The target is a glutathione-dependent peroxiredoxin from Alphaproteobacteria.

Target sequence: MLDIKDILDCKLKIKTDKNVIEITFSELTLDKKVIIFGVPGAFTQTCSAKHLPSFINNYERFLDLGIEDIICISVNDPFVINAWGEFNNANKKIKMMSDIGGVLAKRMDIEEDFGPNLLMRMKRFAMIILDNQIKYYVIDERGDYGKTDAENIITVLKNIL

Starting minibinder: GLEELKYILEVAEDLFGTAYAFAKGNYENPLKLMVKLLKKRFPGYGFPGDYVILDSKEKAKEYVEIFKEIIKELEEKIKKLEEENQ

Predicted structure:
């Protein structure tokens, strides 16, 4: 099972209005109740049509359950994932963060080779972090979508709380 | 086949997103887009080679429109094939 201690020092990037800043996984999660989900690629069909919207549309339900932040991660550079968030009207609700270089994906052992045109990407995942621990962690394999959907994560979260 | 078209669509979407981000963002350096697959499959769009260098927002906006049209064509082909398989 993945231990949060193995990924706390992983550095992620986020595009703000002015610049790109670096934030560690620890800074994102320490003493916070957060939902993290990862996508194989910004702008792709399943990510844009299903996965990201599931969290956007359920944002208030997560807040009502005590969640403080919802974070979306991909290996795309911070400009690309930020632009994708704006394209989907996500940025007021969801922190759009970049695992450029695939450091987090490598540590989580979820890298996948998408061939010479798309290169190394991360598998689709979702994660509940409470009490400085990973309480739930699930992967949808390539070609599948369901377990990482926000509705499933809400169902699981209610059972944990 | 259908799976090949879905892969090509994913590649086109990635290229679209990168060009879109370049047009909107303040990248410090030009970006190199690998367009070899699209050049092969869509020769009528006039790709200059296996790679495109995005070195201005104006150029990026031109490629946003090219990739958007390619995505539309791919989506239409995929929809047609999916209807034939039902």
């Amino acid at each position: 099972m993945l231990d949060i201690k193995d990924i706390l020092d992983c550095k992620l990037k986020i595009k703000t209005d002015k610049n790109v800043i670096e934030i560690t996984f620890s800074e994102l999660t320490l003493d916070k109740k957060v939902i993290i989900f990862g996508v194989p690629g910004a702008f792709t069909q399943t990510c844009s049509a299903k996965h990201l919207p599931s969290f956007i549309n359920n944002y208030e339900r997560f807040l009502d359950l005590g969640i403080e932040d919802i974070i979306c991660i991909s290996v795309n550079d911070p400009f690309v994932i930020n632009a994708w968030g704006e394209f989907n009207n996500a940025n007021k609700k969801i922190k759009m963060m970049s695992d450029i270089g695939g450091v987090l994906a490598k540590r989580m052992d979820i890298e996948e080779d998408f061939g010479p045109n798309l290169l190394m990407r991360m598998k689709r995942f979702a994660m509940i972090i409470l009490d400085n621990q990973i309480k739930y962690y699930v992967i949808d394999e390539r070609g599948d979508y369901g377990k990482t959907d926000a509705e499933n994560i809400i169902t699981v979260l209610k059972n944990i709380l | 086949g259908l799976e090949e078209l879905k892969y090509i669509l994913e590649v086109a979407e990635d290229l679209f997103g990168t060009a879109y981000a370049f047009a909107k963002g303040n990248y410090e350096n030009p970006l190199k887009l690998m367009v070899k697959l699209l050049k092969k499959r869509f020769p009528g769009y006039g790709f200059p080679g296996d790679y495109v260098i995005l070195d201005s927002k104006e150029k990026a906006k031109e490629y946003v429109e090219i990739f958007k049209e390619i995505i539309k064509e791919l989506e239409e082909k995929i929809k047609k094939l999916e209807e034939e398989n039902q």

Every structure and binding effect described here comes from prediction, not from laboratory measurement.

The binder's Leu37, in its second helix, rests against the target's Asn117. Does p.Leu37Glu bring a gain, a loss or no change relative to the starting design? Essentially no change is predicted. Glu37 only grazes Asn117, and the binder's Met34 also loses touch with it, so this packing seems dispensable. The starting design remains the reference, the best design so far.

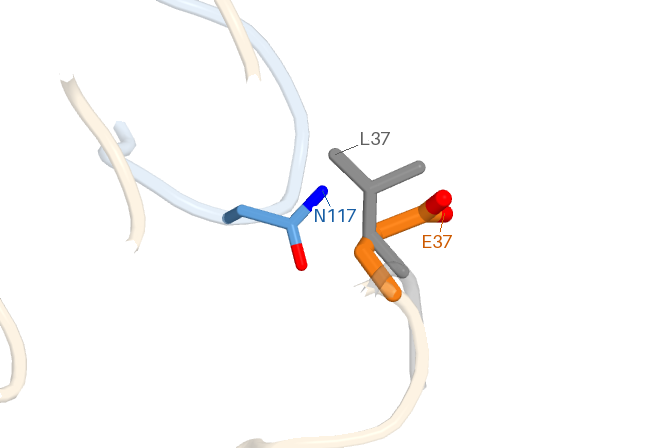
The p.Leu37Glu replacement beside the target's Asn117, with the old side chain gray, the new one orange and target residues blue. Dashes in these pictures mark polar contacts in a single prediction; only those that persist from model to model count as bonds in the text.

In the binder's first helix, Glu13 touches the target's Thr44 and Gln45 and hydrogen-bonds to the Gln45 backbone, while Tyr20 lies against Phe43, Ala83 and Phe87. True or false: p.Glu13Lys/p.Tyr20Ile would favor binding? False: predicted binding falls sharply, and no reliable bound arrangement emerges. Removing a ring from that hydrophobic patch may be costly, but the two effects cannot be separated.

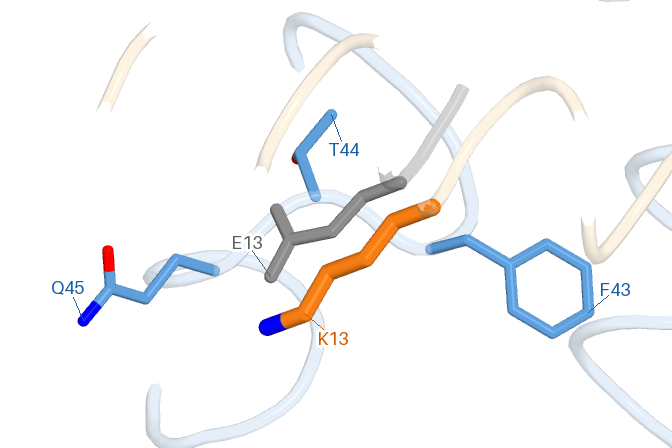
The p.Glu13Lys replacement near the target's Phe43, Thr44 and Gln45.

Asp14, on the same binder helix, touches the target's Leu118 and forms a salt bridge with Arg121. Does the p.Asp14Tyr candidate gain or lose affinity? It is predicted to lose affinity. Tyrosine still reaches Leu118 but has no charge to offer Arg121, which pairs with the binder's Glu10 instead. The binder's Tyr7 also loses its hydrogen bond to the target's Phe114 backbone. The original charge pair probably helps seat the helix.

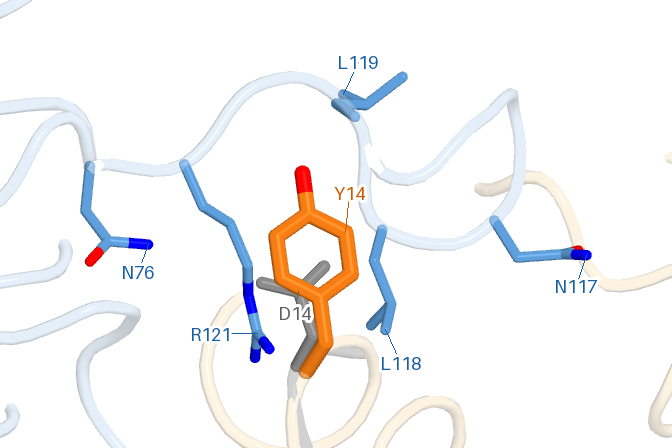
The p.Asp14Tyr replacement near the target's Leu118 and Arg121.

Next to the binder's Tyr20, with its Phe43, Ala83 and Phe87 contacts, Ala21 sits against the target's Val80. Gain, loss or no change from p.Tyr20Val/p.Ala21Ile? A large predicted loss, with no dependable placement of the binder. Valine may underfill the ring's space, isoleucine may crowd Val80, and both suit a helix less well than alanine. Either replacement could be responsible.

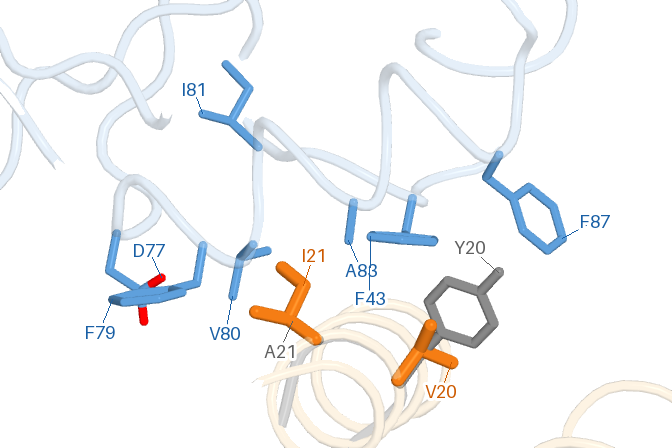
The p.Tyr20Val/p.Ala21Ile candidate laid onto the reference's pose, near the target's Phe43, Val80, Ala83 and Phe87.

Tyr27, in a binder loop, lies against the target's Asp77 and Phe79 and hydrogen-bonds to Asp77. True or false: p.Tyr27Met would improve on the reference? False: it is expected to weaken binding greatly. Methionine keeps only the Phe79 contact, and the binder's Glu10 slips off the target's Thr44 and Leu118. A flexible hydrophobic chain apparently cannot stand in for a ring carrying a hydroxyl.

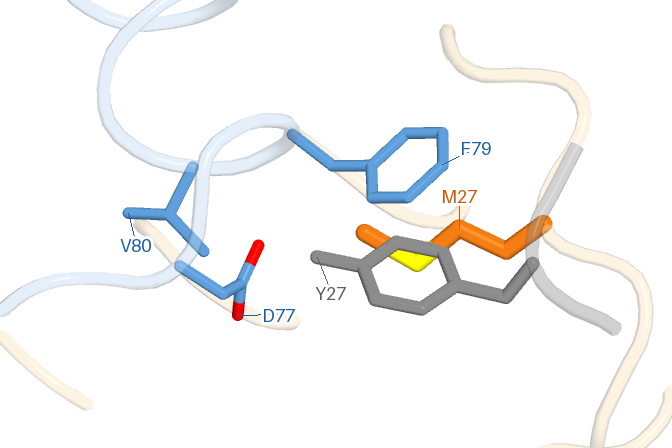
The p.Tyr27Met replacement near the target's Asp77 and Phe79.

The binder's Glu13 sits against the target's Thr44 and Gln45. Does p.Glu13Arg raise or lower affinity? Neither: predicted affinity is about the same. Arginine keeps that packing, reaches Phe43, and hydrogen-bonds to the Phe43 backbone and to Gln45. The binder's Glu10 gains a bond to the Gln45 backbone but loses its Leu118 contact and Arg142 salt bridge. These shifts may cancel out, and the reference stays.

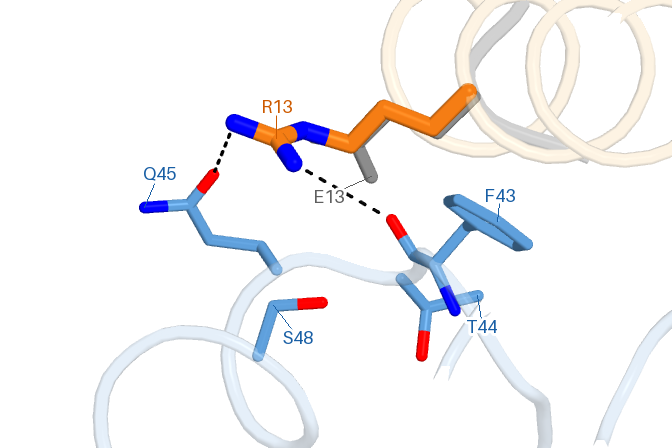
The p.Glu13Arg replacement near the target's Phe43, Thr44 and Gln45.

The binder's Glu13 hydrogen-bonds to the target's Gln45 backbone, and Tyr27 to Asp77. Gain, loss or no change from p.Glu13Lys/p.Tyr27Ile? A large loss is predicted. Lys13 lies along Phe43, Thr44 and Gln45, and Ile27 touches Phe79, but both hydrogen bonds are gone. The binder's Glu10 again lets go of Leu118 and Arg142. The result resembles p.Tyr27Met, though lysine may share the blame.

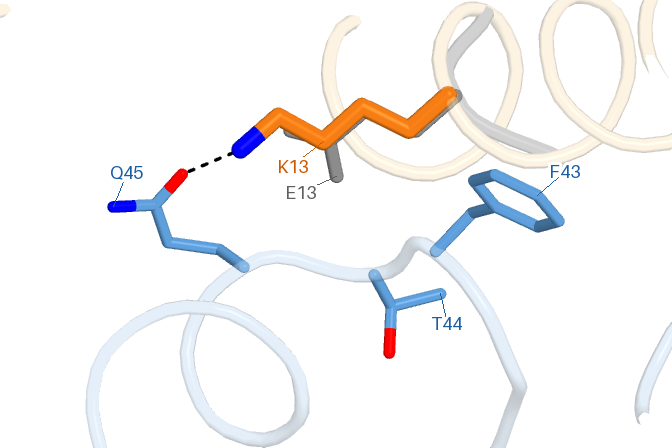
The p.Glu13Lys replacement beside the target's Phe43, Thr44 and Gln45.

Met34, on a binder strand, touches the target's Asn117. True or false: p.Met34Asp would favor binding? False: modelled binding is virtually unaffected. The shorter aspartate hardly reaches Asn117, suggesting that this contact, like Leu37's, contributes little. The reference is unchanged.

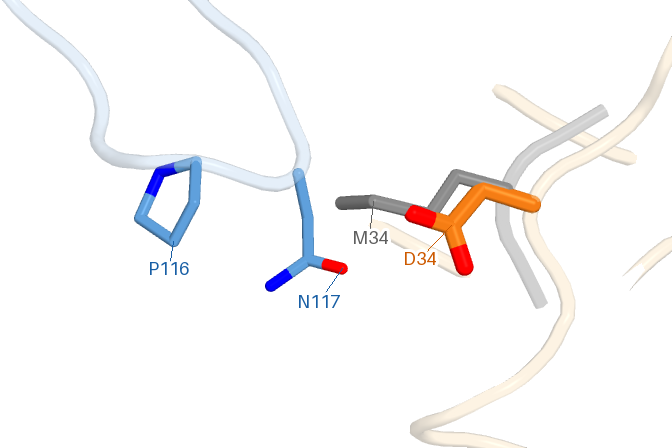
The p.Met34Asp replacement near the target's Pro116 and Asn117.

The binder's Glu13 meets the target's Thr44 and Gln45, whereas Lys40, in the second helix, has no stable target contact. Does p.Glu13Gln/p.Lys40Glu gain or lose affinity? It gains predicted affinity and becomes the reference. Gln13 preserves the packing and backbone bond and adds a hydrogen bond to Gln45, plausibly because an amide can donate as well as accept. Glu40 makes no lasting contact either, but could act through charge or helix stability, so neither replacement can take sole credit.

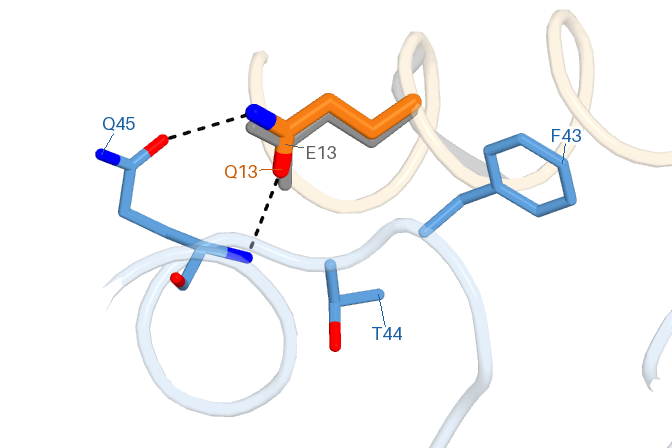
The p.Glu13Gln replacement near the target's Thr44 and Gln45.

In this reference, the binder's Asp14 pairs with the target's Arg121 and touches Leu118, while Tyr27 holds Asp77 and Phe79. Gain, loss or no change from p.Asp14Ile/p.Tyr27Arg? A large computed loss. Ile14 touches Thr44 and Leu118, leaving Arg121 to the binder's Glu10. Arg27 forms a salt bridge with Asp77 and touches Phe79. The new contacts apparently cannot make up for the old ones, though each replacement's share is unknown.

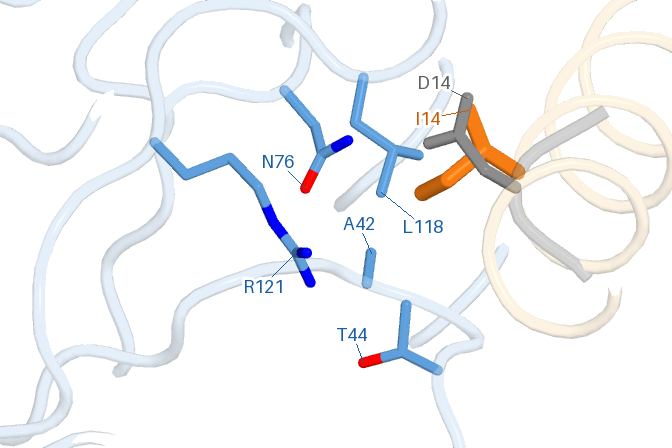
The p.Asp14Ile replacement near the target's Thr44, Leu118 and Arg121.

The binder's Tyr27 spans the target's Asp77 and Phe79. True or false: p.Tyr27Glu would strengthen binding? False: binding is predicted to weaken. Glu27 makes no consistent target contact, perhaps because it lacks the ring and puts a negative charge near Asp77. The contacts do not explain why this loss is milder than with methionine.

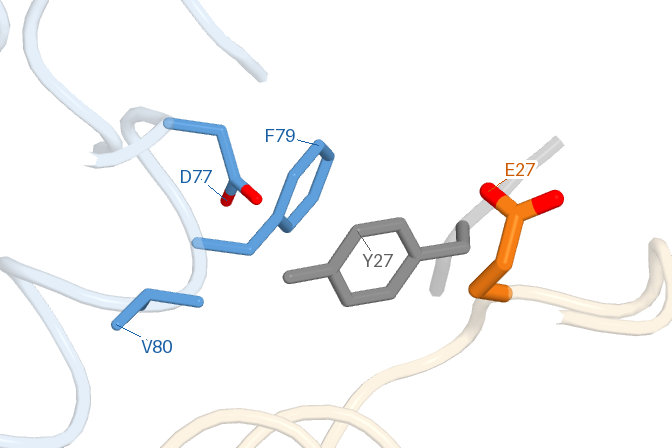
The p.Tyr27Glu replacement near the target's Asp77 and Phe79.

Asn26, in the same binder loop, just brushes the target's Phe79. Does p.Asn26Tyr gain or lose affinity? It is predicted to gain, and is carried forward as the reference. Tyr26 settles against Lys15, Phe79 and Ala83 and hydrogen-bonds to Asn82 and Glu86. Tyrosine probably suits this mixed surface because its ring covers nonpolar area while its hydroxyl reaches polar neighbors.

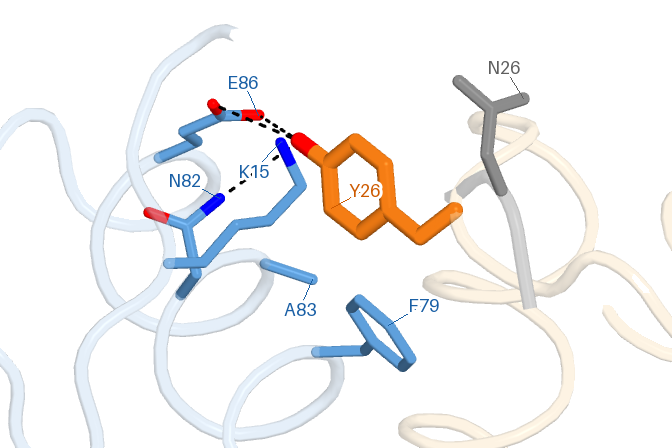
The p.Asn26Tyr replacement among the target's Lys15, Phe79, Asn82, Ala83 and Glu86.

Glu75, in the binder's third helix, scarcely reaches the target's Gln45. Gain, loss or no change from p.Glu75Asp? No appreciable change is predicted, and the reference stands. Asp75 keeps the charge and is just as peripheral, so its shorter reach probably matters little.

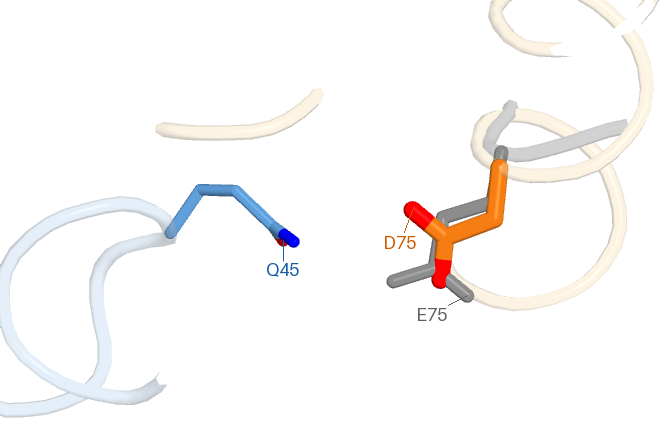
The p.Glu75Asp replacement near the target's Gln45.

The binder's Tyr27, now next to Tyr26, still engages the target's Asp77 and Phe79. True or false: p.Tyr27Thr would favor binding? False: predicted binding drops steeply. Threonine has a hydroxyl but seems too short to use it, and holds no steady contact. Tyr26 also loses the target's Lys15 and Asn82, suggesting that Tyr27 helps position its neighbor.

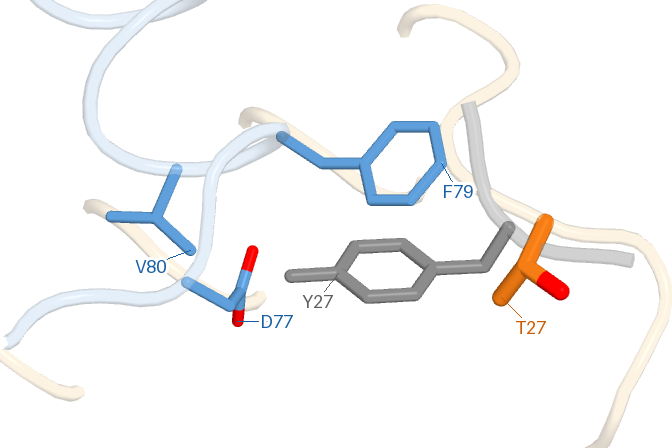
The p.Tyr27Thr replacement near the target's Asp77 and Phe79.

In the current reference, the binder's first-helix Glu10 touches the target's Thr44, and Tyr27 lies against Asp77 and Phe79. Does p.Glu10Met/p.Tyr27Trp gain or lose affinity? It loses a great deal of predicted affinity. Met10 reaches Thr44, Phe114 and Leu118, and Trp27 covers Asp77, Phe79 and Val80, but the hydrogen bond to Asp77 disappears. Broader packing may not compensate for that bond or for Glu10's charge, and the two replacements cannot be disentangled.

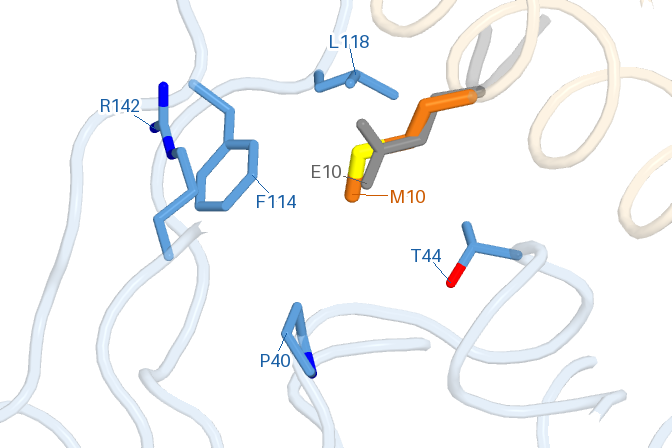
The p.Glu10Met replacement near the target's Thr44, Phe114 and Leu118.

The best design overall is p.Glu13Gln/p.Asn26Tyr/p.Lys40Glu, with a confidently modelled interface and better predicted binding than the start.

Final sequence: GLEELKYILEVAQDLFGTAYAFAKGYYENPLKLMVKLLKERFPGYGFPGDYVILDSKEKAKEYVEIFKEIIKELEEKIKKLEEENQ

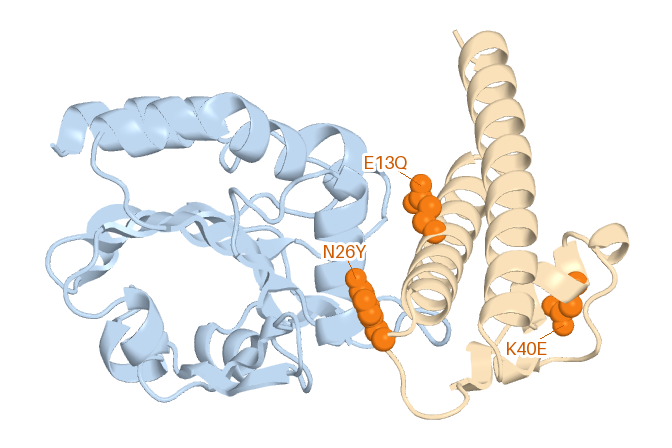
The final complex, with the target pale blue, the binder pale orange and side chains that differ from the start as orange spheres.

For this target, the predictions favor tyrosines at binder positions 26 and 27, both packed against the target's Phe79. Tyr26 hydrogen-bonds to Asn82 and Glu86, and Tyr27 to Asp77. Along the first helix, they favor aspartate at 14 for the target's Arg121, and glutamine at 13 for Gln45, the latter tested only together with Glu40.

The binder's Phe16 and Tyr20 cover the target's Phe43 and Phe87, and Ala21 fits against Val80. At the other end of the helix, Tyr7 and Val11 hold Asn117 and Leu118. The binder's Lys24 also forms a salt bridge with Glu86. None of these positions was tested alone, while binder positions 34, 37 and 75 tolerated the acidic replacements tried.

The predictions argue against replacing Tyr27, removing Asp14's charge or, less certainly, trading Tyr20 for a small branched side chain. They favor packing that preserves hydrogen bonds and charge pairs over extra contact gained at their expense.